# Tuning an antibody Fv against a Diaporthales thioesterase domain-containing protein

How do you grip a surface where charged side chains, small polar groups, exposed backbone and hydrophobic patches sit side by side? That is the problem at this site on a thioesterase domain-containing protein from Diaporthales. Burying a polar group costs it its water, so a binder has to supply partners as well as match the shape.

Target sequence: MADQPSSPNAPISVYTHVSKVWATKITTSQPYSLLIPTIRLASATSDGRVTGRLVLEDQHVNSLGGIHGTTSAAVVDFSAGMAIVARSGGEKTGVSTDIHLSYVASARVGDEVEVECWVNRLGRNLAYTGVEIRKVAREGEGGKVLVTGSHTKFVA

Starting Fv: VH: QVQLQQSGPRLVRPSQTLSLTCAISGDSVSSDVRTWSWIRQSPSRGLEWLGRTLYFDKTTNDYAVSVKSRITVNPDTSRNQFTLQLNSVTPEDTALYYCARALTDIGNPLLIGFAYWGQGTLVTVSS VL: QSALTQPASVSGSPGQSITISCTGTSSDVGFLSALNWYQQHPDKAPKVLLYEVSKRASGVSSRFSGSKSGNTASLTISGLQAEDQADYHCSSLGPRGRWVFGGGTKLTVL

This is the structural model for those sequences.
């Protein structure tokens, strides 16, 4: 048995496929590469659910040390495209038509946050996604929700 | 058993193009999850990352701001190698040049440092 | 251009522990959670020791450890040995996903 598939039609995992698009978008889109180049893919499934992780650093917070709303928005913007890619198996991430976010709690420099984004519906022209950003749970703590929202992208 | 073997000239005149090649064994330049970089080292600047290529999507090449207008990094799948071209060199481009591959991390291939390095090529730019 | 700042040299005796610092400015240097450490012996390419601040690369002795506090990362070498005499470089992922290196530290084992 060859250690690598010789067939061009052999499937690759959804995680591996999303990882490639992830690296491409981080390196080619300056808002992502400037603000969140350290975001990493934690999971991806073919139903269009992805999770990503980010350790908050000075670039991500305001002068009081709380996560900046712009950081949260960039994380949401990025993750919706990855969820769509996970669901579609393609490389198109679409163009946002609207983003709605509720900022319900904060996190500080040194905290790790997790974004979860899921596709509610992928139509011919529009993708509808939901999103949540949580503080990663520590020993004895449940994950605190920081941001909830929705995000619609044009994908045609 | 990944090995990176460099080749190229040791002396380049000012205003010319510096061209270096990095041949790869034990891996493929066309691998979906690899980033391939050039890094140089000089007494005055220390180590300096110059640029990278990702074969999966050639549009994702990126370069250090200091050299962005003069540099190209290209994969060559037929010979399993990647190249550096640096145009319009000056004596300030004199350095020990390395090619390198990052450690593989599927979650974010940009976060992991350089595990595999070529042997180095000392390039002198002078008249 | 702002870079990661390392001391030019440090020294220690065999068996001692030494620490090499790597300090960045907040926004100009990059993302210290992506900080790596390299060892470089004379006439050799750098060898990765640690990545992501404290994770050891394969085959690297547990005598090498890393930590970070604020804008400063630290490489600690315990049980110093003659073979540890080398240059040590830190690097981090800068804005736009571009790597930045520190100026390097020469470690002398007395």
């Amino acid at each position: 048995m060859a250690d690598q598939p010789s067939s061009p039609n052999a499937p690759i995992s959804v995680y591996t496929h999303v990882s490639k698009v992830w690296a491409t978008k981080i390196t080619t889109s300056q808002p992502y590469s400037l603000l969140i180049p350290t975001i990493r893919l934690a999971s991806a499934t073919s139903d269009g659910r992805v999770t990503g992780r980010l350790v908050l650093e000075d670039q991500h917070v305001n002068s009081l040390g709380g996560i900046h709303g712009t950081t949260s928005a960039a994380v949401v913007d990025f993750s919706a495209g990855m969820a769509i890619v996970a669901r579609s198996g393609g490389e198109k991430t679409g163009v946002s038509t609207d983003i709605h976010l509720s900022y319900v709690a904060s996190a500080r420099v040194g905290d790790e946050v997790e974004v979860e984004c899921w596709v509610n519906r992928l139509g011919r022209n529009l993708a509808y996604t939901g999103v949540e950003i949580r503080k990663v749970a520590r020993e004895g703590e449940g994950g605190k929700v920081l941001v909830t929202g929705s995000h619609t992208k044009f994908v045609a | 058993q990944v090995q990176l073997q460099q080749s190229g000239p040791r002396l380049v005149r000012p205003s010319q193009t510096l061209s270096l090649t990095c041949a790869i064994s034990g891996d493929s330049v066309s691998s979906d999850v690899r980033t391939w970089s050039w890094i140089r080292q000089s007494p005055s600047r220390g180590l300096e990352w110059l640029g990278r290529t990702l074969y999966f999507d050639k549009t994702t090449n990126d370069y250090a701001v200091s050299v962005k207008s003069r540099i190209t990094v290209n994969p060559d799948t037929s010979r399993n190698q990647f190249t550096l071209q640096l145009n319009s060199v000056t004596p300030e481009d004199t350095a020990l040049y390395y090619c390198a591959r990052a450690l593989t991390d599927i979650g974010n291939p940009l976060l992991i440092g350089f595990a595999y390095w070529g042997q180095g090529t000392l390039v002198t730019v002078s008249s | 251009q702002s870079a990661l700042t390392q001391p030019a040299s440090v020294s220690g005796s065999p068996g001692q522990s030494i620490t090499i610092s790597c300090t960045g400015t907040s926004s100009d240097v990059g993302f210290l959670s992506a900080l790596n450490w390299y060892q470089q012996h004379p006439d050799k390419a750098p060898k990765v020791l640690l990545y992501e601040v404290s994770k050891r690369a394969s085959g690297v002795s547990s005598r090498f450890s890393g930590s970070k506090s604020g804008n400063t990362a630290s490489l600690t070498i315990s049980g110093l040995q003659a073979e540890d005499q080398a240059d040590y470089h830190c690097s981090s992922l800068g804005p736009r996903g571009r790597w930045v290196f520190g100026g390097g530290t020469k470690l002398t084992v007395l």

All structures and binding outcomes here come from computational prediction, not measurement. HC and LC mark the antibody's heavy and light chains, each numbered sequentially. Every candidate is compared with the parent, the best design so far.

## 1. HC aspartate 57 to glycine, LC arginine 96 to tryptophan

HC Asp57 in CDR-H2 has no stable contact. LC Arg96 in CDR-L3 lies against target Ser33 and Leu34, with a backbone hydrogen bond to the serine. Predicted binding is essentially unchanged, so the parent stays.

LC Trp96 keeps that bond and meets target Gln30 and Leu34, while HC Gly57 engages nothing. HC Arg101 gains a salt bridge to target Asp3. The changes could be individually neutral or could cancel.

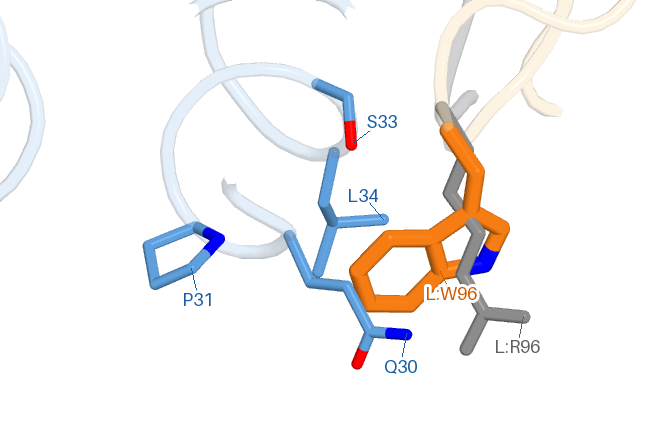
LC arginine 96 to tryptophan near target Gln30, Ser33 and Leu34, with the old side chain gray, the new one orange and target residues blue. In every panel, a dashed line is a polar contact in that particular model; only those that persist from model to model count as bonds in the text.

## 2. LC glycine 30 to arginine, LC proline 95 to phenylalanine

LC Gly30 in CDR-L1 has no lasting contact, and LC Pro95 in CDR-L3 grazes target Ser33 and Leu34. The pair is predicted to weaken binding and is dropped.

The complex cannot be modelled reliably, so contacts offer no explanation. Added bulk or altered loop conformation at either position might be responsible.

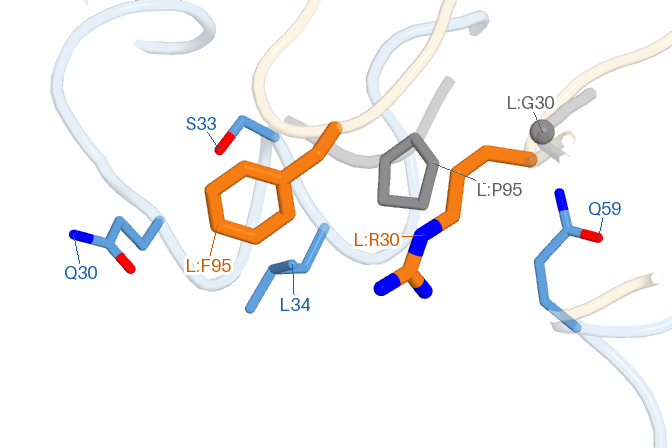
LC glycine 30 to arginine and proline 95 to phenylalanine, with target Gln30, Ser33, Leu34 and Gln59.

## 3. LC glutamate 52 to tryptophan

LC Glu52 in CDR-L2 forms a salt bridge with target Arg40. Replacing it is expected to reduce affinity sharply, and the glutamate stays.

No dependable binding geometry emerges. The likely cause is that target Arg40 loses a countercharge, though the large indole may also fit poorly.

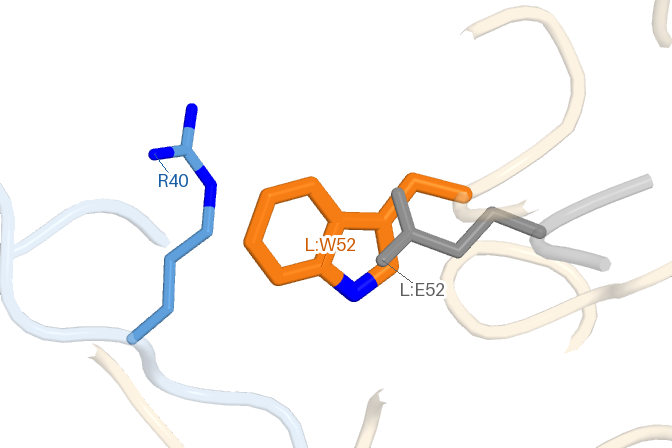
LC glutamate 52 to tryptophan beside target Arg40.

## 4. LC arginine 96 to phenylalanine

LC Arg96 still contacts target Ser33 and Leu34. This change is computed to be favorable, and the candidate becomes the parent.

LC Phe96 rests against target Gln30 and Leu34 and preserves the backbone bond to target Ser33. A neutral ring plausibly suits the leucine better than a charged group does. Tryptophan makes similar contacts without a gain in candidate 1, perhaps because of its size or the accompanying change.

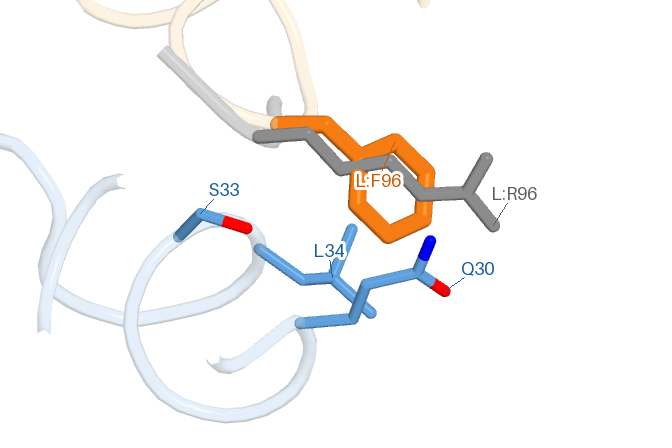
LC arginine 96 to phenylalanine among target Gln30, Ser33 and Leu34.

## 5. HC leucine 103 to glutamate

HC Leu103 in CDR-H3 makes no persistent target contact. Glutamate here is predicted to weaken binding, so leucine is retained.

HC Glu103 finds no partner either, leaving the result unexplained by contacts. The leucine may help support the loop's shape.

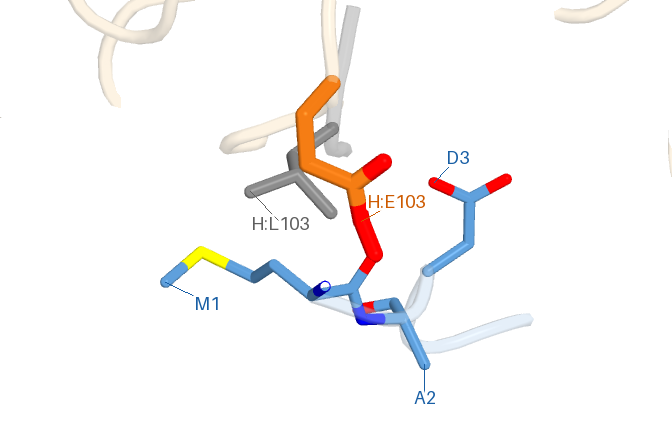
HC leucine 103 to glutamate, with target Met1, Ala2 and Asp3.

## 6. HC aspartate 32 to tyrosine, LC phenylalanine 96 to valine

In this parent, HC Asp32 in CDR-H1 only brushes target Lys20, while LC Phe96 engages target Gln30, Ser33 and Leu34. The combination is computed to be unfavorable and is set aside.

HC Tyr32 reaches target Thr16. LC Val96 keeps target Gln30 but loses the leucine contact and the backbone bond. That shrunken footprint is a reasonable suspect, although the tyrosine may contribute.

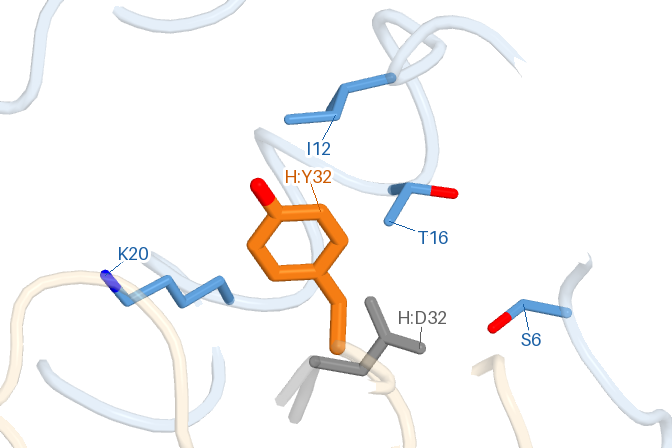
HC aspartate 32 to tyrosine, with target Thr16 and Lys20.

## 7. HC isoleucine 106 to glutamate, LC leucine 32 to tyrosine

HC Ile106 in CDR-H3 leans on target Tyr15 and hydrogen bonds through its backbone to target Ser19. The backbone of LC Leu32 in CDR-L1 bonds to target Glu57. Together the changes are expected to reduce affinity greatly, and neither is kept.

Both bonds disappear, leaving only glancing contacts with target Tyr15 and Glu57. HC Thr60 and LC Phe31 also lose packing, though HC Leu110 gains target Ala23. Charge against an aromatic ring may be costly, but both loops are disturbed, so blame cannot be assigned.

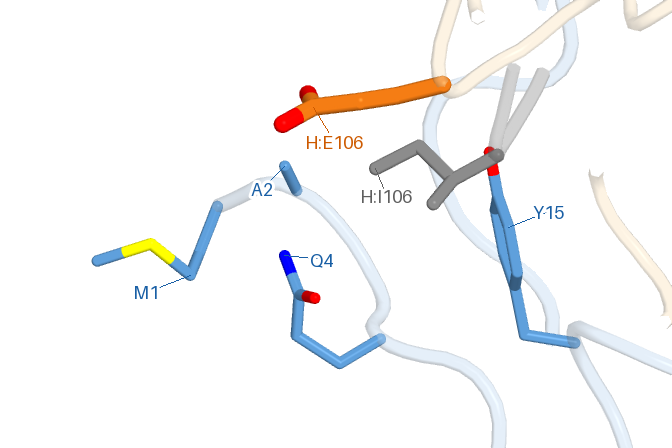
HC isoleucine 106 to glutamate, with target Met1, Gln4 and Tyr15.

## 8. HC glycine 107 to tyrosine, LC proline 95 to glutamate

HC Gly107 in CDR-H3 pairs backbone to backbone with target Leu41, and LC Pro95 skims target Ser33 and Leu34. This candidate is computed to be strongly unfavorable, leaving the parent in place.

Its placement on the target is too uncertain to read. Such a close backbone approach may leave no room for tyrosine. However, LC Pro95 is also replaced in candidate 2, so its rigidity could matter too.

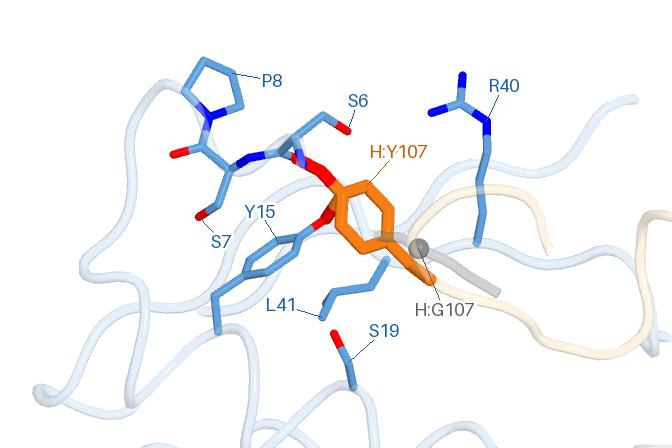
HC glycine 107 to tyrosine, with target Tyr15, Ser19, Arg40 and Leu41.

## 9. HC threonine 60 to isoleucine, LC glycine 30 to valine

Here HC Thr60 in CDR-H2 touches target Thr28, and the LC Gly30 backbone bonds to target Gln59. The pair is predicted to strengthen binding, and both changes carry forward.

HC Ile60 lies across target Thr24 and Thr27, while LC Val30 keeps the backbone bond. Elsewhere, HC Asp62, HC Leu110 and LC Val29 gain contacts with target Thr27, Ala23 and Gln59 respectively, and LC Leu93 leaves target Pro37. Isoleucine may suit the threonine methyl groups and valine may steady its loop, but neither effect is isolated.

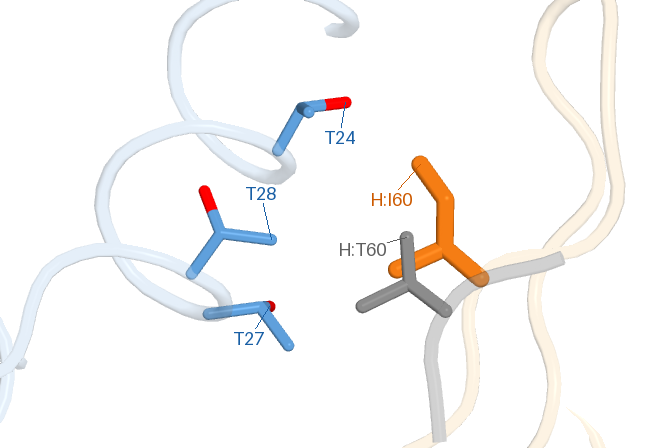
HC threonine 60 to isoleucine beside target Thr24, Thr27 and Thr28.

## 10. HC phenylalanine 56 to leucine, HC threonine 104 to glycine

HC Phe56 in CDR-H2 sits against target Lys20. HC Thr104 in CDR-H3 touches and hydrogen bonds to target Asp3. Expected affinity stays about level, and the parent is unchanged.

HC Leu56 spreads over target Lys20, Ala23 and Thr24, whereas HC Gly104 lets go of the aspartate. A gain at one position may offset a loss at the other.

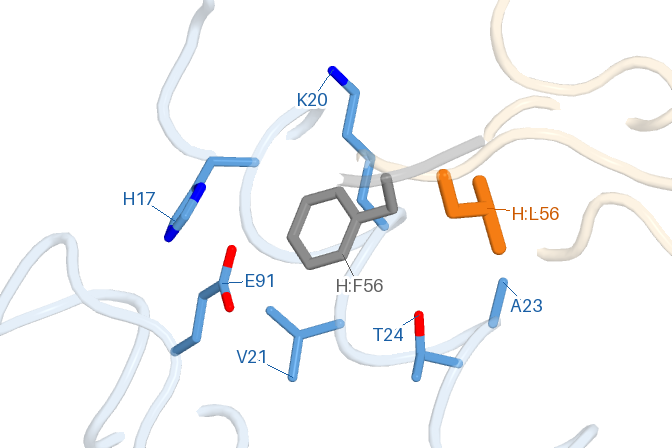
HC phenylalanine 56 to leucine near target Lys20, Ala23 and Thr24.

## 11. HC valine 33 to phenylalanine

HC Val33 in CDR-H1 just reaches target Thr16, Ser19 and Lys20. The change is computed to be roughly neutral and is not adopted.

HC Phe33 makes fuller contact with those residues. Meanwhile HC Gly107 loses a bond to target Tyr15, HC Asp62 leaves target Thr27, and HC Leu110 shifts from target Ala23 to Thr27. These rearrangements may absorb the local gain.

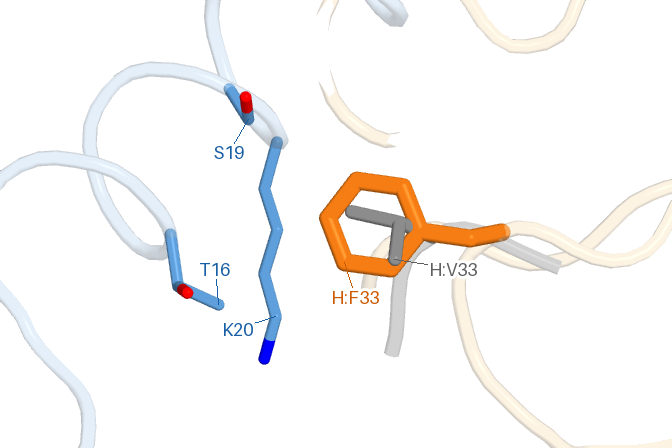
HC valine 33 to phenylalanine beside target Thr16, Ser19 and Lys20.

## 12. LC phenylalanine 96 to isoleucine

LC Phe96 covers target Gln30, Ser33 and Leu34. Isoleucine is expected to reduce affinity, so the ring stays.

LC Ile96 retains target Gln30 and Leu34 but not Ser33, and HC Tyr116 loses contact with target Asp3. Hydrophobicity alone seems insufficient here: a flat ring probably fits better than a branched chain.

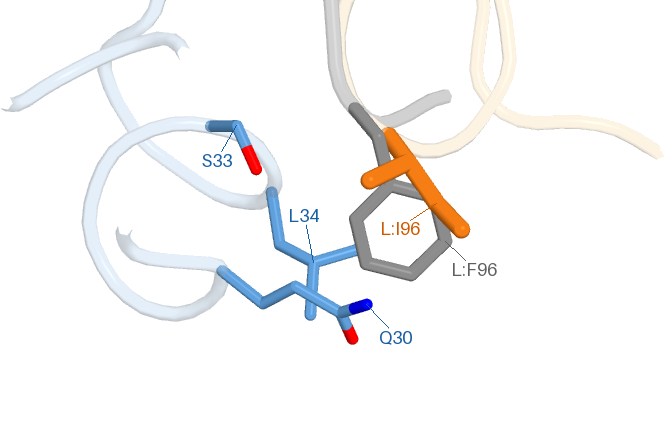
LC phenylalanine 96 to isoleucine, with target Gln30, Ser33 and Leu34.

## 13. HC asparagine 108 to methionine

HC Asn108 in CDR-H3 hydrogen bonds to the backbone of target Pro37 and Ile39 and rests against target Arg40. Methionine is predicted to weaken binding and is discarded.

HC Met108 still touches the arginine but cannot replace the amide's bonds, which probably leaves target backbone groups unsatisfied. Among other shifts, HC Asp105 loses its salt bridge to target Arg40.

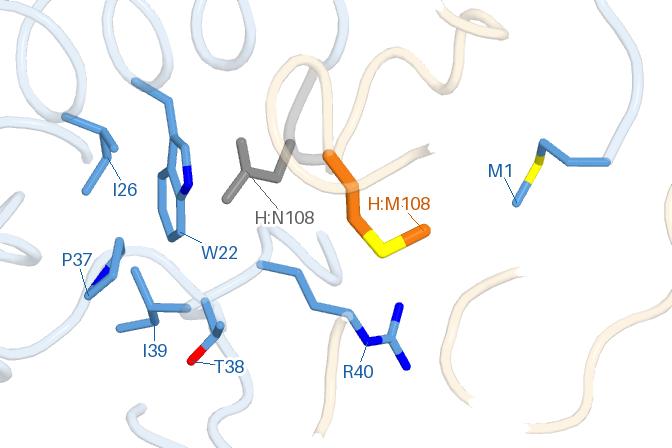
HC asparagine 108 to methionine, with target Pro37, Ile39 and Arg40.

## 14. HC valine 33 to phenylalanine, HC phenylalanine 56 to leucine

HC Val33 lightly contacts target Thr16, Ser19 and Lys20, and HC Phe56 meets the same lysine. Making both changes is expected to enhance affinity, and this becomes the parent.

HC Phe33 settles against that helical patch, and HC Leu56 covers target Lys20 and Ala23. The HC Gly107 backbone trades a bond to target Tyr15 for one to target Trp22. Since HC Phe33 alone is neutral, the smaller leucine may make room for it. Alternatively, leucine may help by itself, with its benefit masked in candidate 10 by the loss of HC Thr104.

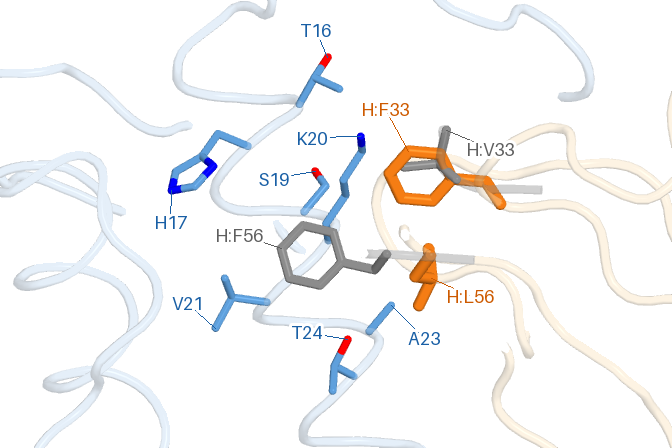
HC valine 33 to phenylalanine and phenylalanine 56 to leucine, with target Thr16, Ser19, Lys20 and Ala23.

## 15. HC aspartate 32 to serine, HC isoleucine 112 to arginine

HC Asp32 now forms a salt bridge with target Lys20, while HC Ile112 in CDR-H3 has no regular contact. Predicted binding hardly moves, and the parent stands.

HC Ser32 only grazes the lysine, and HC Arg112 brings positive charge near target Arg40. Both look costly, so the contacts do not explain the tolerance. Solvent may screen these charges.

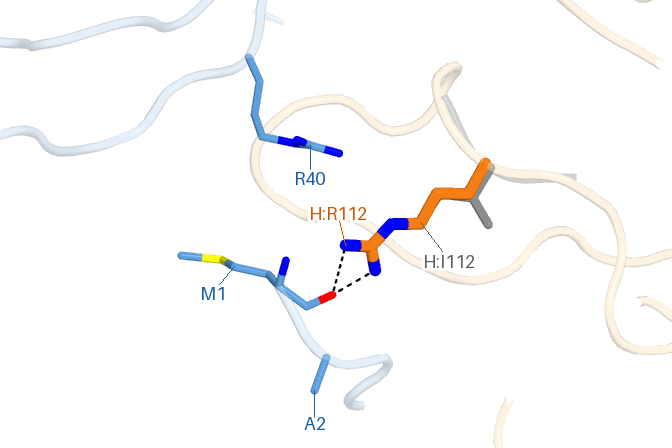
HC isoleucine 112 to arginine, with target Met1, Ala2 and Arg40.

## What this target wants from a binder

The best design is candidate 14, predicted to bind far more strongly than the start. It carries HC Phe33, Leu56 and Ile60 together with LC Val30 and Phe96.

Final Fv: VH: QVQLQQSGPRLVRPSQTLSLTCAISGDSVSSDFRTWSWIRQSPSRGLEWLGRTLYLDKTINDYAVSVKSRITVNPDTSRNQFTLQLNSVTPEDTALYYCARALTDIGNPLLIGFAYWGQGTLVTVSS VL: QSALTQPASVSGSPGQSITISCTGTSSDVVFLSALNWYQQHPDKAPKVLLYEVSKRASGVSSRFSGSKSGNTASLTISGLQAEDQADYHCSSLGPFGRWVFGGGTKLTVL

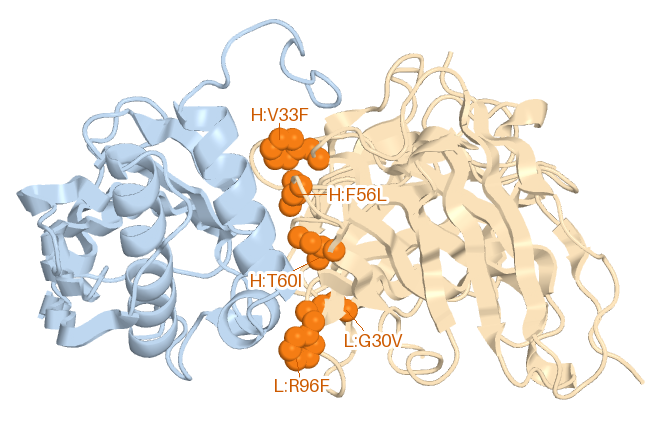
The final complex, with the target pale blue, the binder pale orange and side chains that differ from the start as orange spheres.

The predictions favor a precise polar center. That means an amide at HC 108 for the backbone of target Pro37 and Ile39, and an acid at LC 52 for target Arg40, which HC Asp105 also engages. They also favor keeping hydrophobic HC Ile106, tiny HC Gly107, LC Leu32 and LC Pro95, although that evidence comes from paired changes. LC Phe31 and Ser33 make broad modelled contacts but are never varied.

Around this center, the predictions favor well-fitted nonpolar side chains: phenylalanine at LC 96 over target Leu34, HC Phe33 with Leu56 around target Lys20, and HC Ile60 on the helix threonines, accompanied by LC Val30.

They disfavor giving up the central hydrogen bonds or the LC Glu52 salt bridge for hydrophobic bulk, putting a beta-branched residue at LC 96, or placing an acid at HC 103, even though that position has no stable contact with the target.